Side-chain substitutions in an antibody against the KH domain of Era

The starting design is an antibody Fv modelled against the type-2 KH domain of the GTPase Era from Clostridium beijerinckii. All structures and outcomes here come from computation, and none from measurement.

Target sequence: LRDEVPHGIAVDIIQMKQNEIGTYHIEVDLICEKDSHKGIIIGKNGQTLKRIGENSRYELERFLRSKVNLKIWVKVRK

Starting design: VH: EVQLQQSGAELVRAGSSVKMSCKASGYTFTDYDMNWVKQRPGQGLEWIGYINPYYGDTKYNEKFKGKTTLTVDKSSSTAYMQLRSLTSEDSAVYFCARLPRYFPSFGEIYWGQGTTLTVSS VL: DIQMTQTTSSLSASLGDRVTISCRASQDVDDRLNWYQQKPDGTVSLLIYYANNLQSGVPSRFSGSGSGTDYSLTISNLEQEDIATYFCQQLRSTPYTFGGGTKLEIK

Backbone model:
């Protein structure tokens, strides 16, 4: 997961649970230090964030050998 | 342009089941979660649950487990909600709403027009 | 479950007024809060996402504010078309609960 995000971004796993049919439901926060970093992560029309999310889901599926439902929230450290 | 077109009004007998649809167009159906919301006459909104169309996995509000089944047909980009053992309490307008999985997502939430269900005794 | 409370169920205001609609969560929702408008015909649309971001196409007289457990929707320069019911919704955790709604009427 960290391999898919730029340097200086914290990753906080909020929830990781496997449902009855074996699918992992994973929720993470991507915590940026500044609004400018958040803008870079999200990208134009959210395209960068979508790419990061899909790549991370794919890598998690390989690692866990299971289907993954991934949710991501990008926020700025307060 | 993103559109969510819901099936027409239903009048059904108590004790029966109904299955309503929400047809999506203008976007990649499997990239977003489909949420369902209930609104009884003169009442607020209740979140029923969502389905991830990519895998078909669901998350339900506990209040609606046993009452509802959410499904999708990926080939037609259509989400379905089935309500069973209908009572007058199930008479409501039901909405589908598309929500993203990666947030914040600018302007990516869309609602269908709603399906009115009337349950008769 | 996170309860969302809109203590004002209805509001009457005059054209041109500024109104503020409150939404309180039973626990911190970390700005994961949307505001929706439901017109009298039943149509629901997004106004504000992530607490304070204006949806594309929504008039700038709408704004959102707040943090933590306390959030507000402000409508400045009230217009006839703003007759509607306004709902907040938290997306912090499932079930993604809504406030009870605030019905806005123009006197």
């Amino acid at each position: 997961l960290r391999d898919e995000v730029p340097h200086g971004i914290a990753v906080d796993i909020i929830q990781m649970k496997q449902n009855e049919i074996g699918t992992y439901h994973i929720e993470v926060d991507l915590i940026c230090e500044k609004d400018s970093h958040k803008g870079i992560i999200i990208g134009k029309n959210g395209q960068t964030l979508k790419r990061i999310g899909e790549n991370s889901r794919y890598e998690l599926e390989r690692f866990l050998r299971s289907k993954v439902n991934l949710k991501i929230w990008v926020k700025v450290r307060k | 342009e993103v559109q969510l077109q819901q099936s027409g009004a239903e009048l059904v007998r108590a004790g029966s089941s109904v299955k309503m649809s929400c047809k999506a167009s203008g976007y990649t159906f499997t990239d977003y979660d489909m949420n369902w919301v209930k609104q009884r006459p003169g009442q607020g909104l209740e979140w029923i649950g969502y389905i991830n169309p990519y895998y078909g996995d669901t998350k339900y509000n506990e209040k609606f487990k046993g009452k509802t089944t959410l499904t999708v047909d990926k080939s037609s980009s259509t989400a379905y909600m089935q309500l069973r053992s209908l009572t007058s309490e199930d008479s409501a307008v039901y909405f589908c709403a598309r929500l993203p999985r990666y947030f914040p997502s600018f302007g990516e939430i869309y609602w269908g027009q709603g399906t009115t269900l009337t349950v008769s005794s | 479950d996170i309860q969302m409370t809109q203590t004002t169920s209805s509001l009457s205001a005059s054209l041109g007024d500024r109104v503020t609609i409150s939404c309180r969560a039973s626990q911190d929702v970390d700005d994961r809060l949307n505001w929706y408008q439901q017109k009298p015909d039943g149509t629901v649309s997004l106004l504000i996402y992530y607490a304070n971001n204006l949806q594309s196409g929504v008039p700038s007289r709408f704004s959102g504010s707040g943090s933590g457990t306390d959030y507000s929707l402000t409508i400045s320069n009230l217009e006839q078309e703003d007759i509607a019911t306004y709902f907040c919704q938290q997306l912090r955790s499932t079930p993604y609960t809504f406030g009870g709604g605030t019905k806005l009427e123009i006197k």

Residues are numbered sequentially along each chain. The heavy-chain CDR-H3 loop lies along a target strand, forming backbone hydrogen bonds with Ile72 and Val74, while its side chains reach the neighbouring helices. CDR-H1 and CDR-H2 make largely polar contacts, and the light chain gathers around target Trp73 and nearby charges. Each trial makes one substitution in the incumbent, the best design so far.

Trial 1. Heavy-chain Arg101→Tyr has as its predicted outcome a large loss of affinity. Both versions of this CDR-H3 residue hydrogen-bond to target Ile72 through the backbone, and heavy-chain Tyr50 even gains a hydrogen bond to target Lys71. The contacts do not explain the loss.

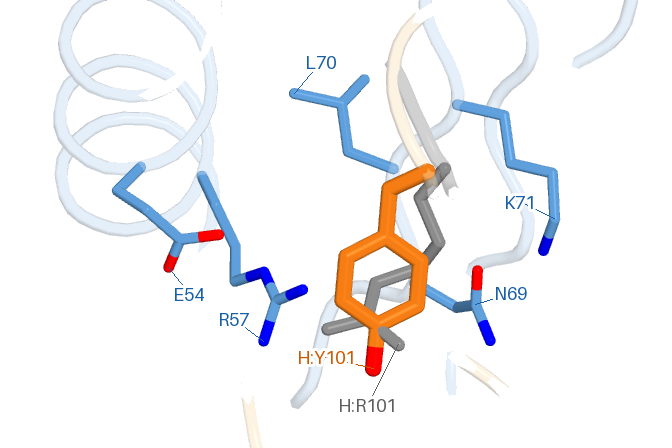
Heavy-chain Arg101→Tyr near target Glu54, Arg57 and Lys71, with the old side chain gray, the new one orange and target residues blue. Only one of the repeated predictions is pictured each time, with dashes for its possible hydrogen bonds; the text goes by what most predictions agree on, which may be fewer bonds.

Trial 2. Light-chain Tyr50→Met is judged neutral for predicted binding. Methionine rests against target Trp73 as the CDR-L2 tyrosine does, suggesting that a flexible nonpolar chain can stand in for the ring. The incumbent keeps tyrosine.

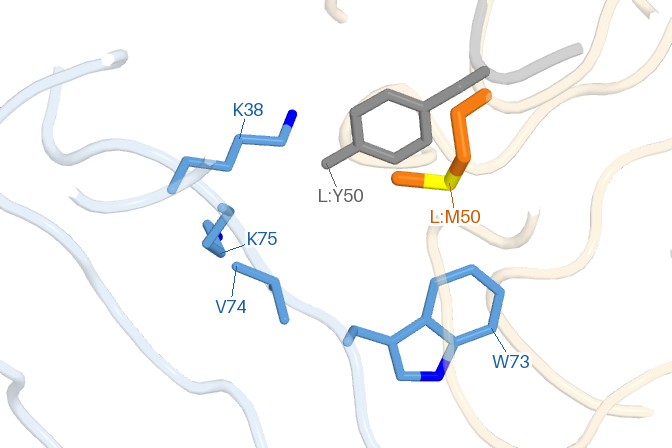
Light-chain Tyr50→Met with target Lys38, Trp73 and Lys75.

Trial 3. Following heavy-chain Phe103→Ile, the complex shows impaired predicted binding. Phenylalanine lies against target Trp73 and makes backbone hydrogen bonds to Ile72 and Val74. Isoleucine adds nonpolar contacts with Ile42, Leu49 and Val74, but loses the Val74 hydrogen bond. Backbone pairing appears to be worth more here than extra packing.

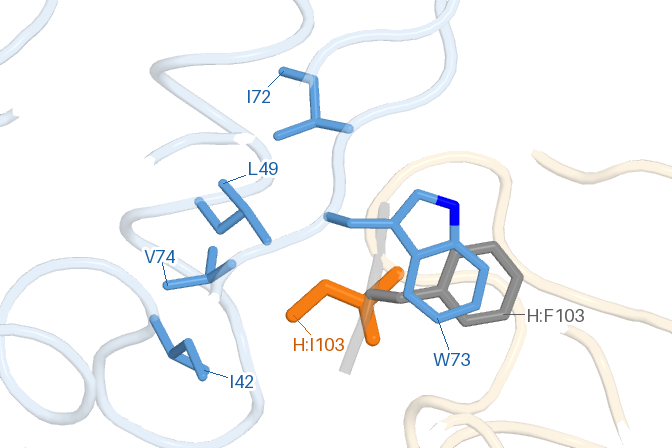
Heavy-chain Phe103→Ile with target Ile42, Leu49, Ile72, Trp73 and Val74.

Trial 4. For heavy-chain Tyr55→Ala, the prediction is a gain of affinity. This CDR-H2 tyrosine hydrogen-bonds to target Arg57 and Glu61 and leans on Lys67, whereas alanine only grazes the surface. Its neighbour, heavy-chain Tyr54, takes over both hydrogen bonds and also packs against Arg57. The small side chain probably makes room for a better-placed ring. This variant becomes the incumbent.

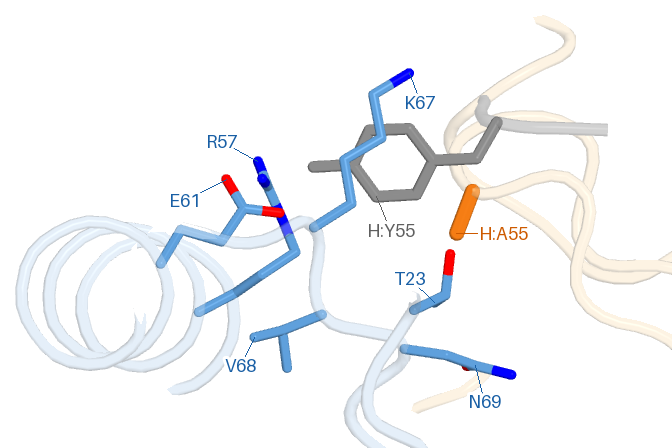
Heavy-chain Tyr55→Ala with target Arg57, Glu61, Lys67 and Asn69.

Trial 5. The computed verdict on light-chain Leu91→Glu is that it destabilizes binding. Either side chain at this CDR-L3 position touches target Trp73. Glutamate, however, brings a charge against the indole without gaining a salt bridge, so the likely cost is shedding water with nothing in return.

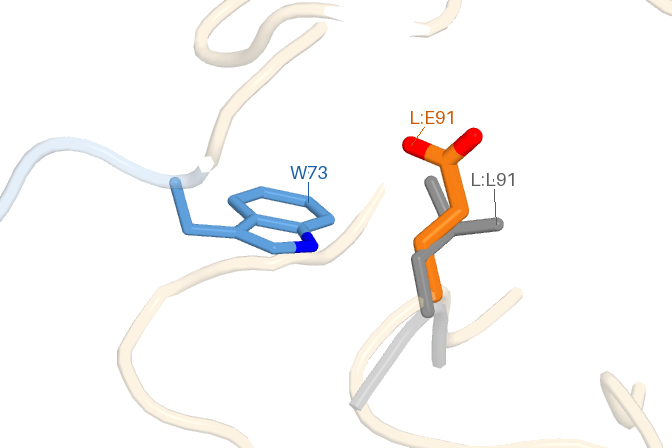
Light-chain Leu91→Glu beside target Trp73.

Trial 6. After heavy-chain Phe106→Leu, modelled binding is essentially unchanged. In the incumbent, this CDR-H3 ring covers target Ile42 and the loop residues Asn45 and Gly46. Leucine keeps only the loop contacts, and heavy-chain Asp57 loses a hydrogen bond to target Asn19. Neither loss seems to matter much, and phenylalanine stays.

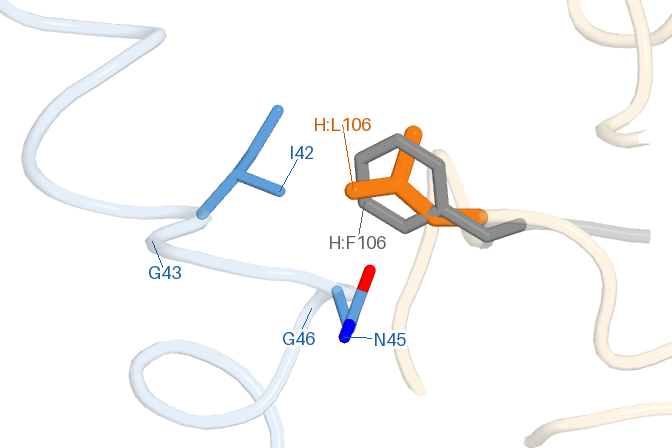
Heavy-chain Phe106→Leu with target Ile42, Asn45 and Gly46.

Trial 7. Heavy-chain Asp33→Trp brings a large predicted loss of affinity. The CDR-H1 aspartate forms a salt bridge with target Lys71, but the tryptophan variant cannot be placed reliably on the target. Lost charge pairing and added bulk are both plausible causes, and this trial cannot separate them.

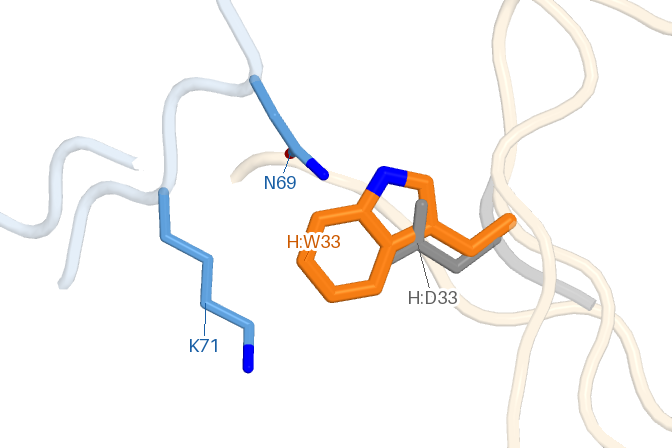
Heavy-chain Asp33→Trp with target Asn69 and Lys71.

Trial 8. Heavy-chain Phe106→Ile is computed to be neutral for binding. Of the ring's contacts with target Ile42, Asn45 and Gly46, only a faint touch on Asn45 survives. Together with the leucine result, this suggests that the side chain contributes little. The incumbent stands.

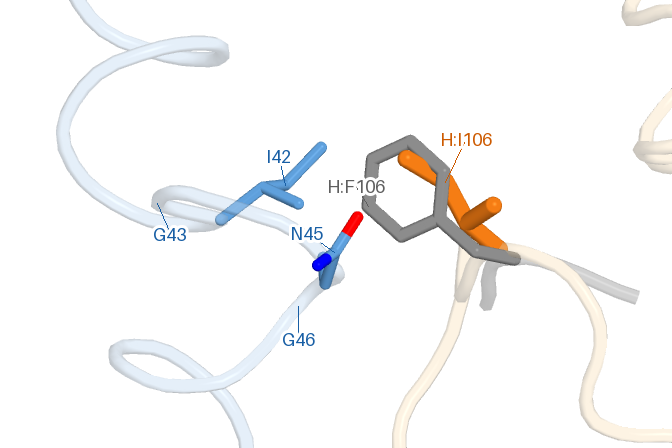
Heavy-chain Phe106→Ile with target Ile42, Asn45 and Gly46.

Trial 9. With heavy-chain Tyr102→Arg, predicted binding is severely impaired. The CDR-H3 tyrosine nestles between a target helix (Leu49, Lys50, Gly53, Glu54) and the strand (Leu70, Ile72), and hydrogen-bonds to Glu54. The arginine variant yields no trustworthy arrangement of the complex. A largely nonpolar groove presumably suits a ring with a polar tip far better than a flexible cation.

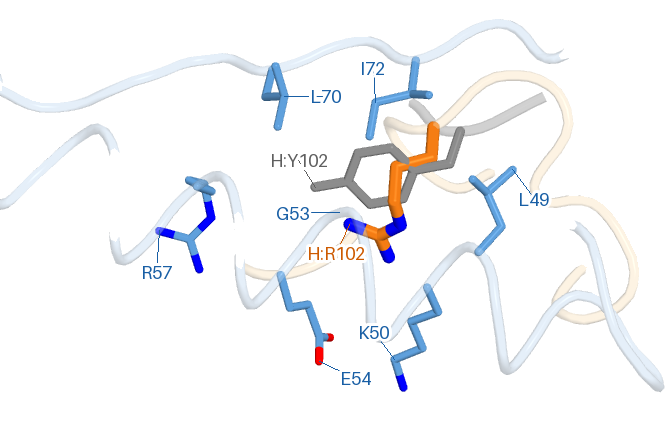
Heavy-chain Tyr102→Arg with target Leu49, Gly53, Glu54, Leu70 and Ile72.

Trial 10. The predicted outcome of heavy-chain Asn52→Thr is a loss of affinity. The CDR-H2 asparagine both packs against and hydrogen-bonds to target Asn69, while threonine retains only a hydrogen bond. Heavy-chain Tyr54 also loses its backbone hydrogen bond to target Lys67, hinting that the loop sits less well. Heavy-chain Arg101 gains a salt bridge to target Glu54, but also approaches the like-charged Arg57.

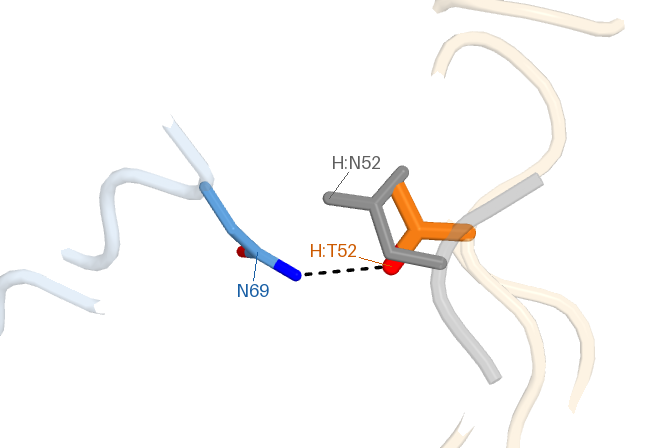
Heavy-chain Asn52→Thr beside target Asn69.

Trial 11. The verdict on heavy-chain Tyr54→Arg is neutral for predicted binding. Tyrosine's hydrogen bonds to target Arg57, Glu61 and Lys67 give way to a salt bridge with Glu54. The new arginine still lies against target Arg57, now charge against like charge. Gains and losses apparently cancel on this charged helix face, and tyrosine is retained.

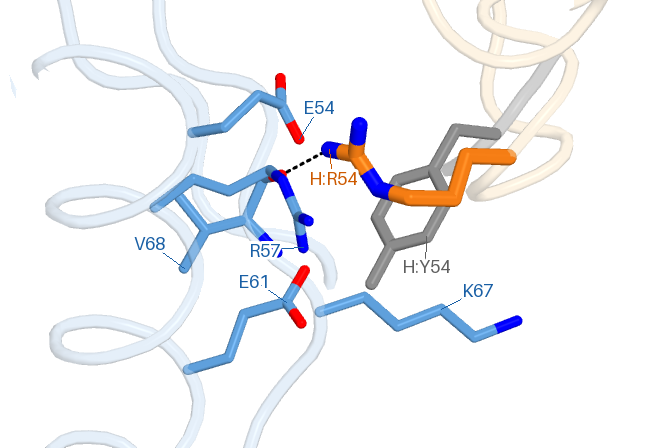
Heavy-chain Tyr54→Arg with target Glu54, Arg57, Glu61 and Lys67.

Trial 12. Following heavy-chain Asn52→Leu, the complex is expected to bind less well. Leucine keeps the packing against target Asn69 but has no amide with which to hydrogen-bond, and heavy-chain Arg101 again moves near target Glu54 and Arg57. Threonine and leucine each preserve half of the original contact, so the position seems to need both halves.

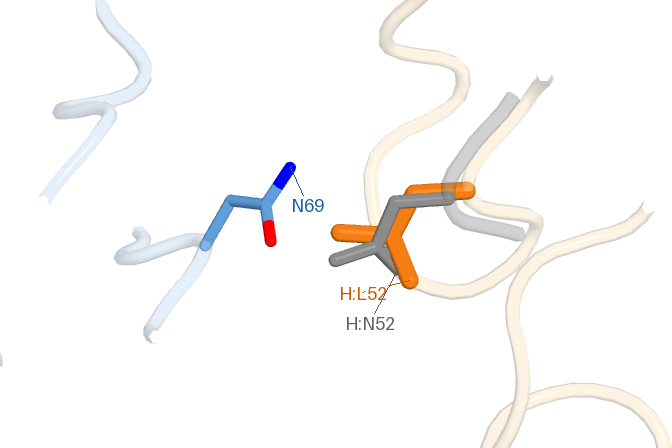
Heavy-chain Asn52→Leu beside target Asn69.

Trial 13. For heavy-chain Pro104→Met, a large loss of affinity is predicted. Proline contacts target Lys38, Ile42 and Val74. Methionine keeps the first two but leaves Val74, and the adjacent heavy-chain Phe103 loses its backbone hydrogen bond to that residue. Proline's rigid ring probably holds CDR-H3 in the shape needed to pair with the strand.

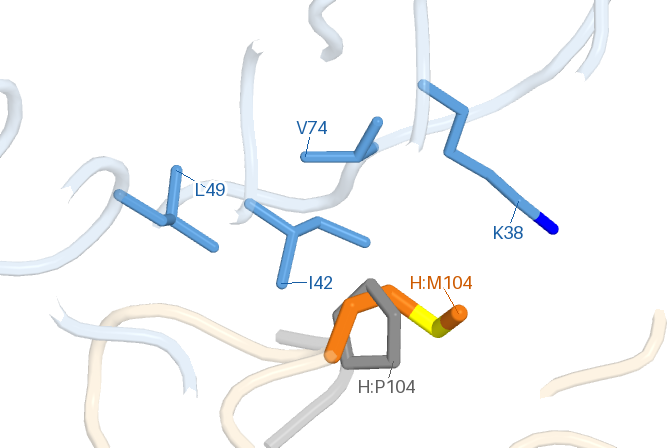
Heavy-chain Pro104→Met with target Lys38, Ile42, Leu49 and Val74.

Trial 14. Heavy-chain Phe103→Pro is computed to be strongly destabilizing for binding. Contact with target Trp73 remains, but the backbone hydrogen bonds to Ile72 and Val74 both disappear. Proline has no backbone NH to donate and restricts the chain's shape. Heavy-chain Pro104 also shifts from target Lys38 and Ile42 to Lys71 and Trp73, suggesting that the loop has slipped. Isoleucine lost one of these bonds and fared less badly.

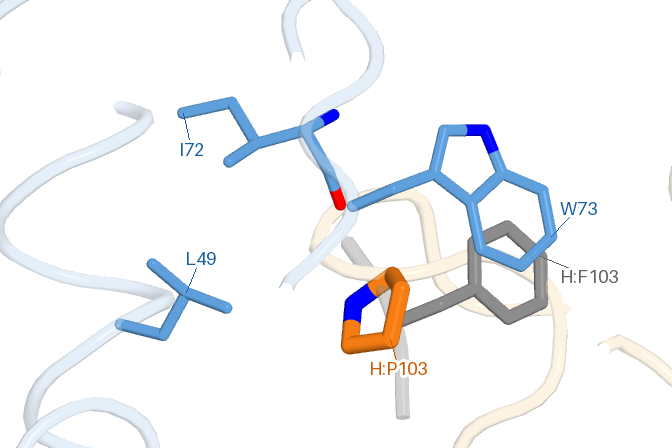
Heavy-chain Phe103→Pro with target Leu49, Ile72 and Trp73.

Trial 15. After heavy-chain Arg101→Ala, modelled binding is greatly impaired. The backbone at this position now bonds to target Lys71 instead of Ile72. Heavy-chain Tyr102 takes over the Ile72 bond and turns toward target Arg57, giving up its Leu49 contact and Glu54 hydrogen bond. Since tyrosine at 101 also fares badly, arginine may support the loop's conformation or charge balance, though the contacts reveal no shared cause.

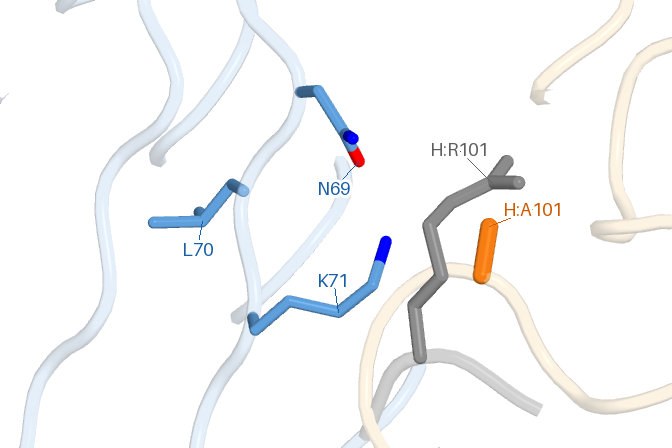
Heavy-chain Arg101→Ala with target Asn69, Leu70 and Lys71.

Trial 16. Light-chain Arg32→Asn has as its predicted outcome a gain of affinity. The CDR-L1 arginine forms a salt bridge with target Asp29 and lies on Trp73, but sits near the like-charged Lys75. Asparagine merely brushes Trp73. New hydrogen bonds join light-chain Tyr50 to target Lys38, the light-chain Leu91 backbone to Trp73, and heavy-chain Tyr50 to Asn69. Some contacts go, including the salt bridge from light-chain Asp30 to target Lys75. Removing a bulky cation may let the Fv settle more favorably, and this variant becomes the incumbent.

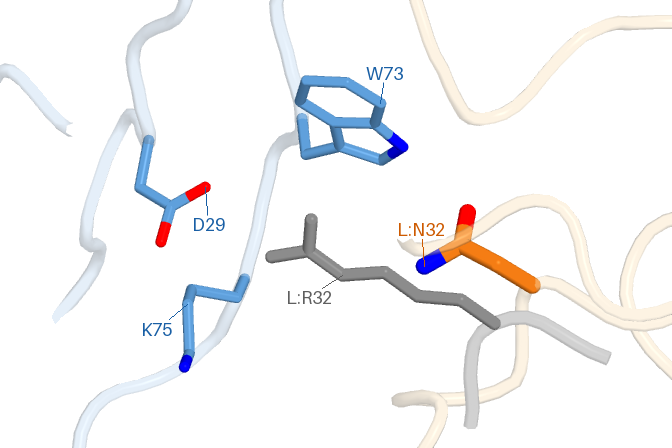
Light-chain Arg32→Asn with target Asp29, Trp73 and Lys75.

The best design overall carries heavy-chain Tyr55→Ala and light-chain Arg32→Asn. It is predicted to bind far better than the starting design, and its interface is modelled with confidence.

Final design: VH: EVQLQQSGAELVRAGSSVKMSCKASGYTFTDYDMNWVKQRPGQGLEWIGYINPYAGDTKYNEKFKGKTTLTVDKSSSTAYMQLRSLTSEDSAVYFCARLPRYFPSFGEIYWGQGTTLTVSS VL: DIQMTQTTSSLSASLGDRVTISCRASQDVDDNLNWYQQKPDGTVSLLIYYANNLQSGVPSRFSGSGSGTDYSLTISNLEQEDIATYFCQQLRSTPYTFGGGTKLEIK

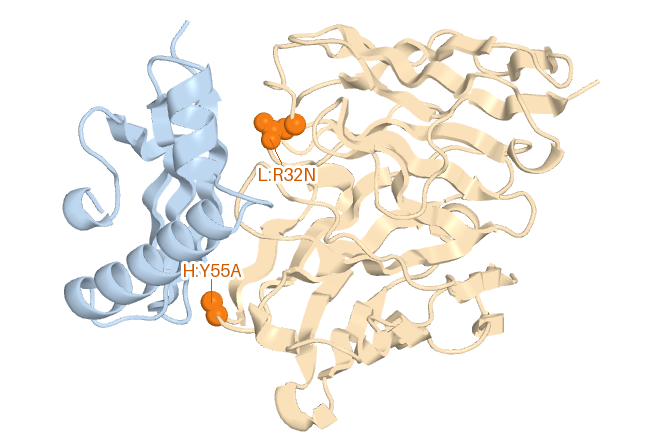
The whole final complex, with the target pale blue, the binder pale orange and the side chains that differ from the start as orange spheres.

On this target, the predictions favor a CDR-H3 loop paired with the backbone of Ile72 and Val74. Heavy-chain Arg101, Phe103 and Pro104 appear to sustain that pairing, while Tyr102 fills the groove between helix and strand and hydrogen-bonds to target Glu54. Around this core, they favor a small acid at heavy-chain 33 for target Lys71, an amide at heavy-chain 52 for target Asn69, and a nonpolar residue at light-chain 91 against target Trp73. Smaller side chains do better at heavy-chain 55 and light-chain 32, apparently by letting other residues engage. There is latitude at heavy-chain 54 (tyrosine or arginine), heavy-chain 106 (phenylalanine, leucine or isoleucine) and light-chain 50 (tyrosine or methionine). The predictions disfavor charge in the Tyr102 groove or at light-chain 91, a bulky ring in place of heavy-chain Asp33, and substitutions that disturb the backbone pairing, even when they add side-chain contacts.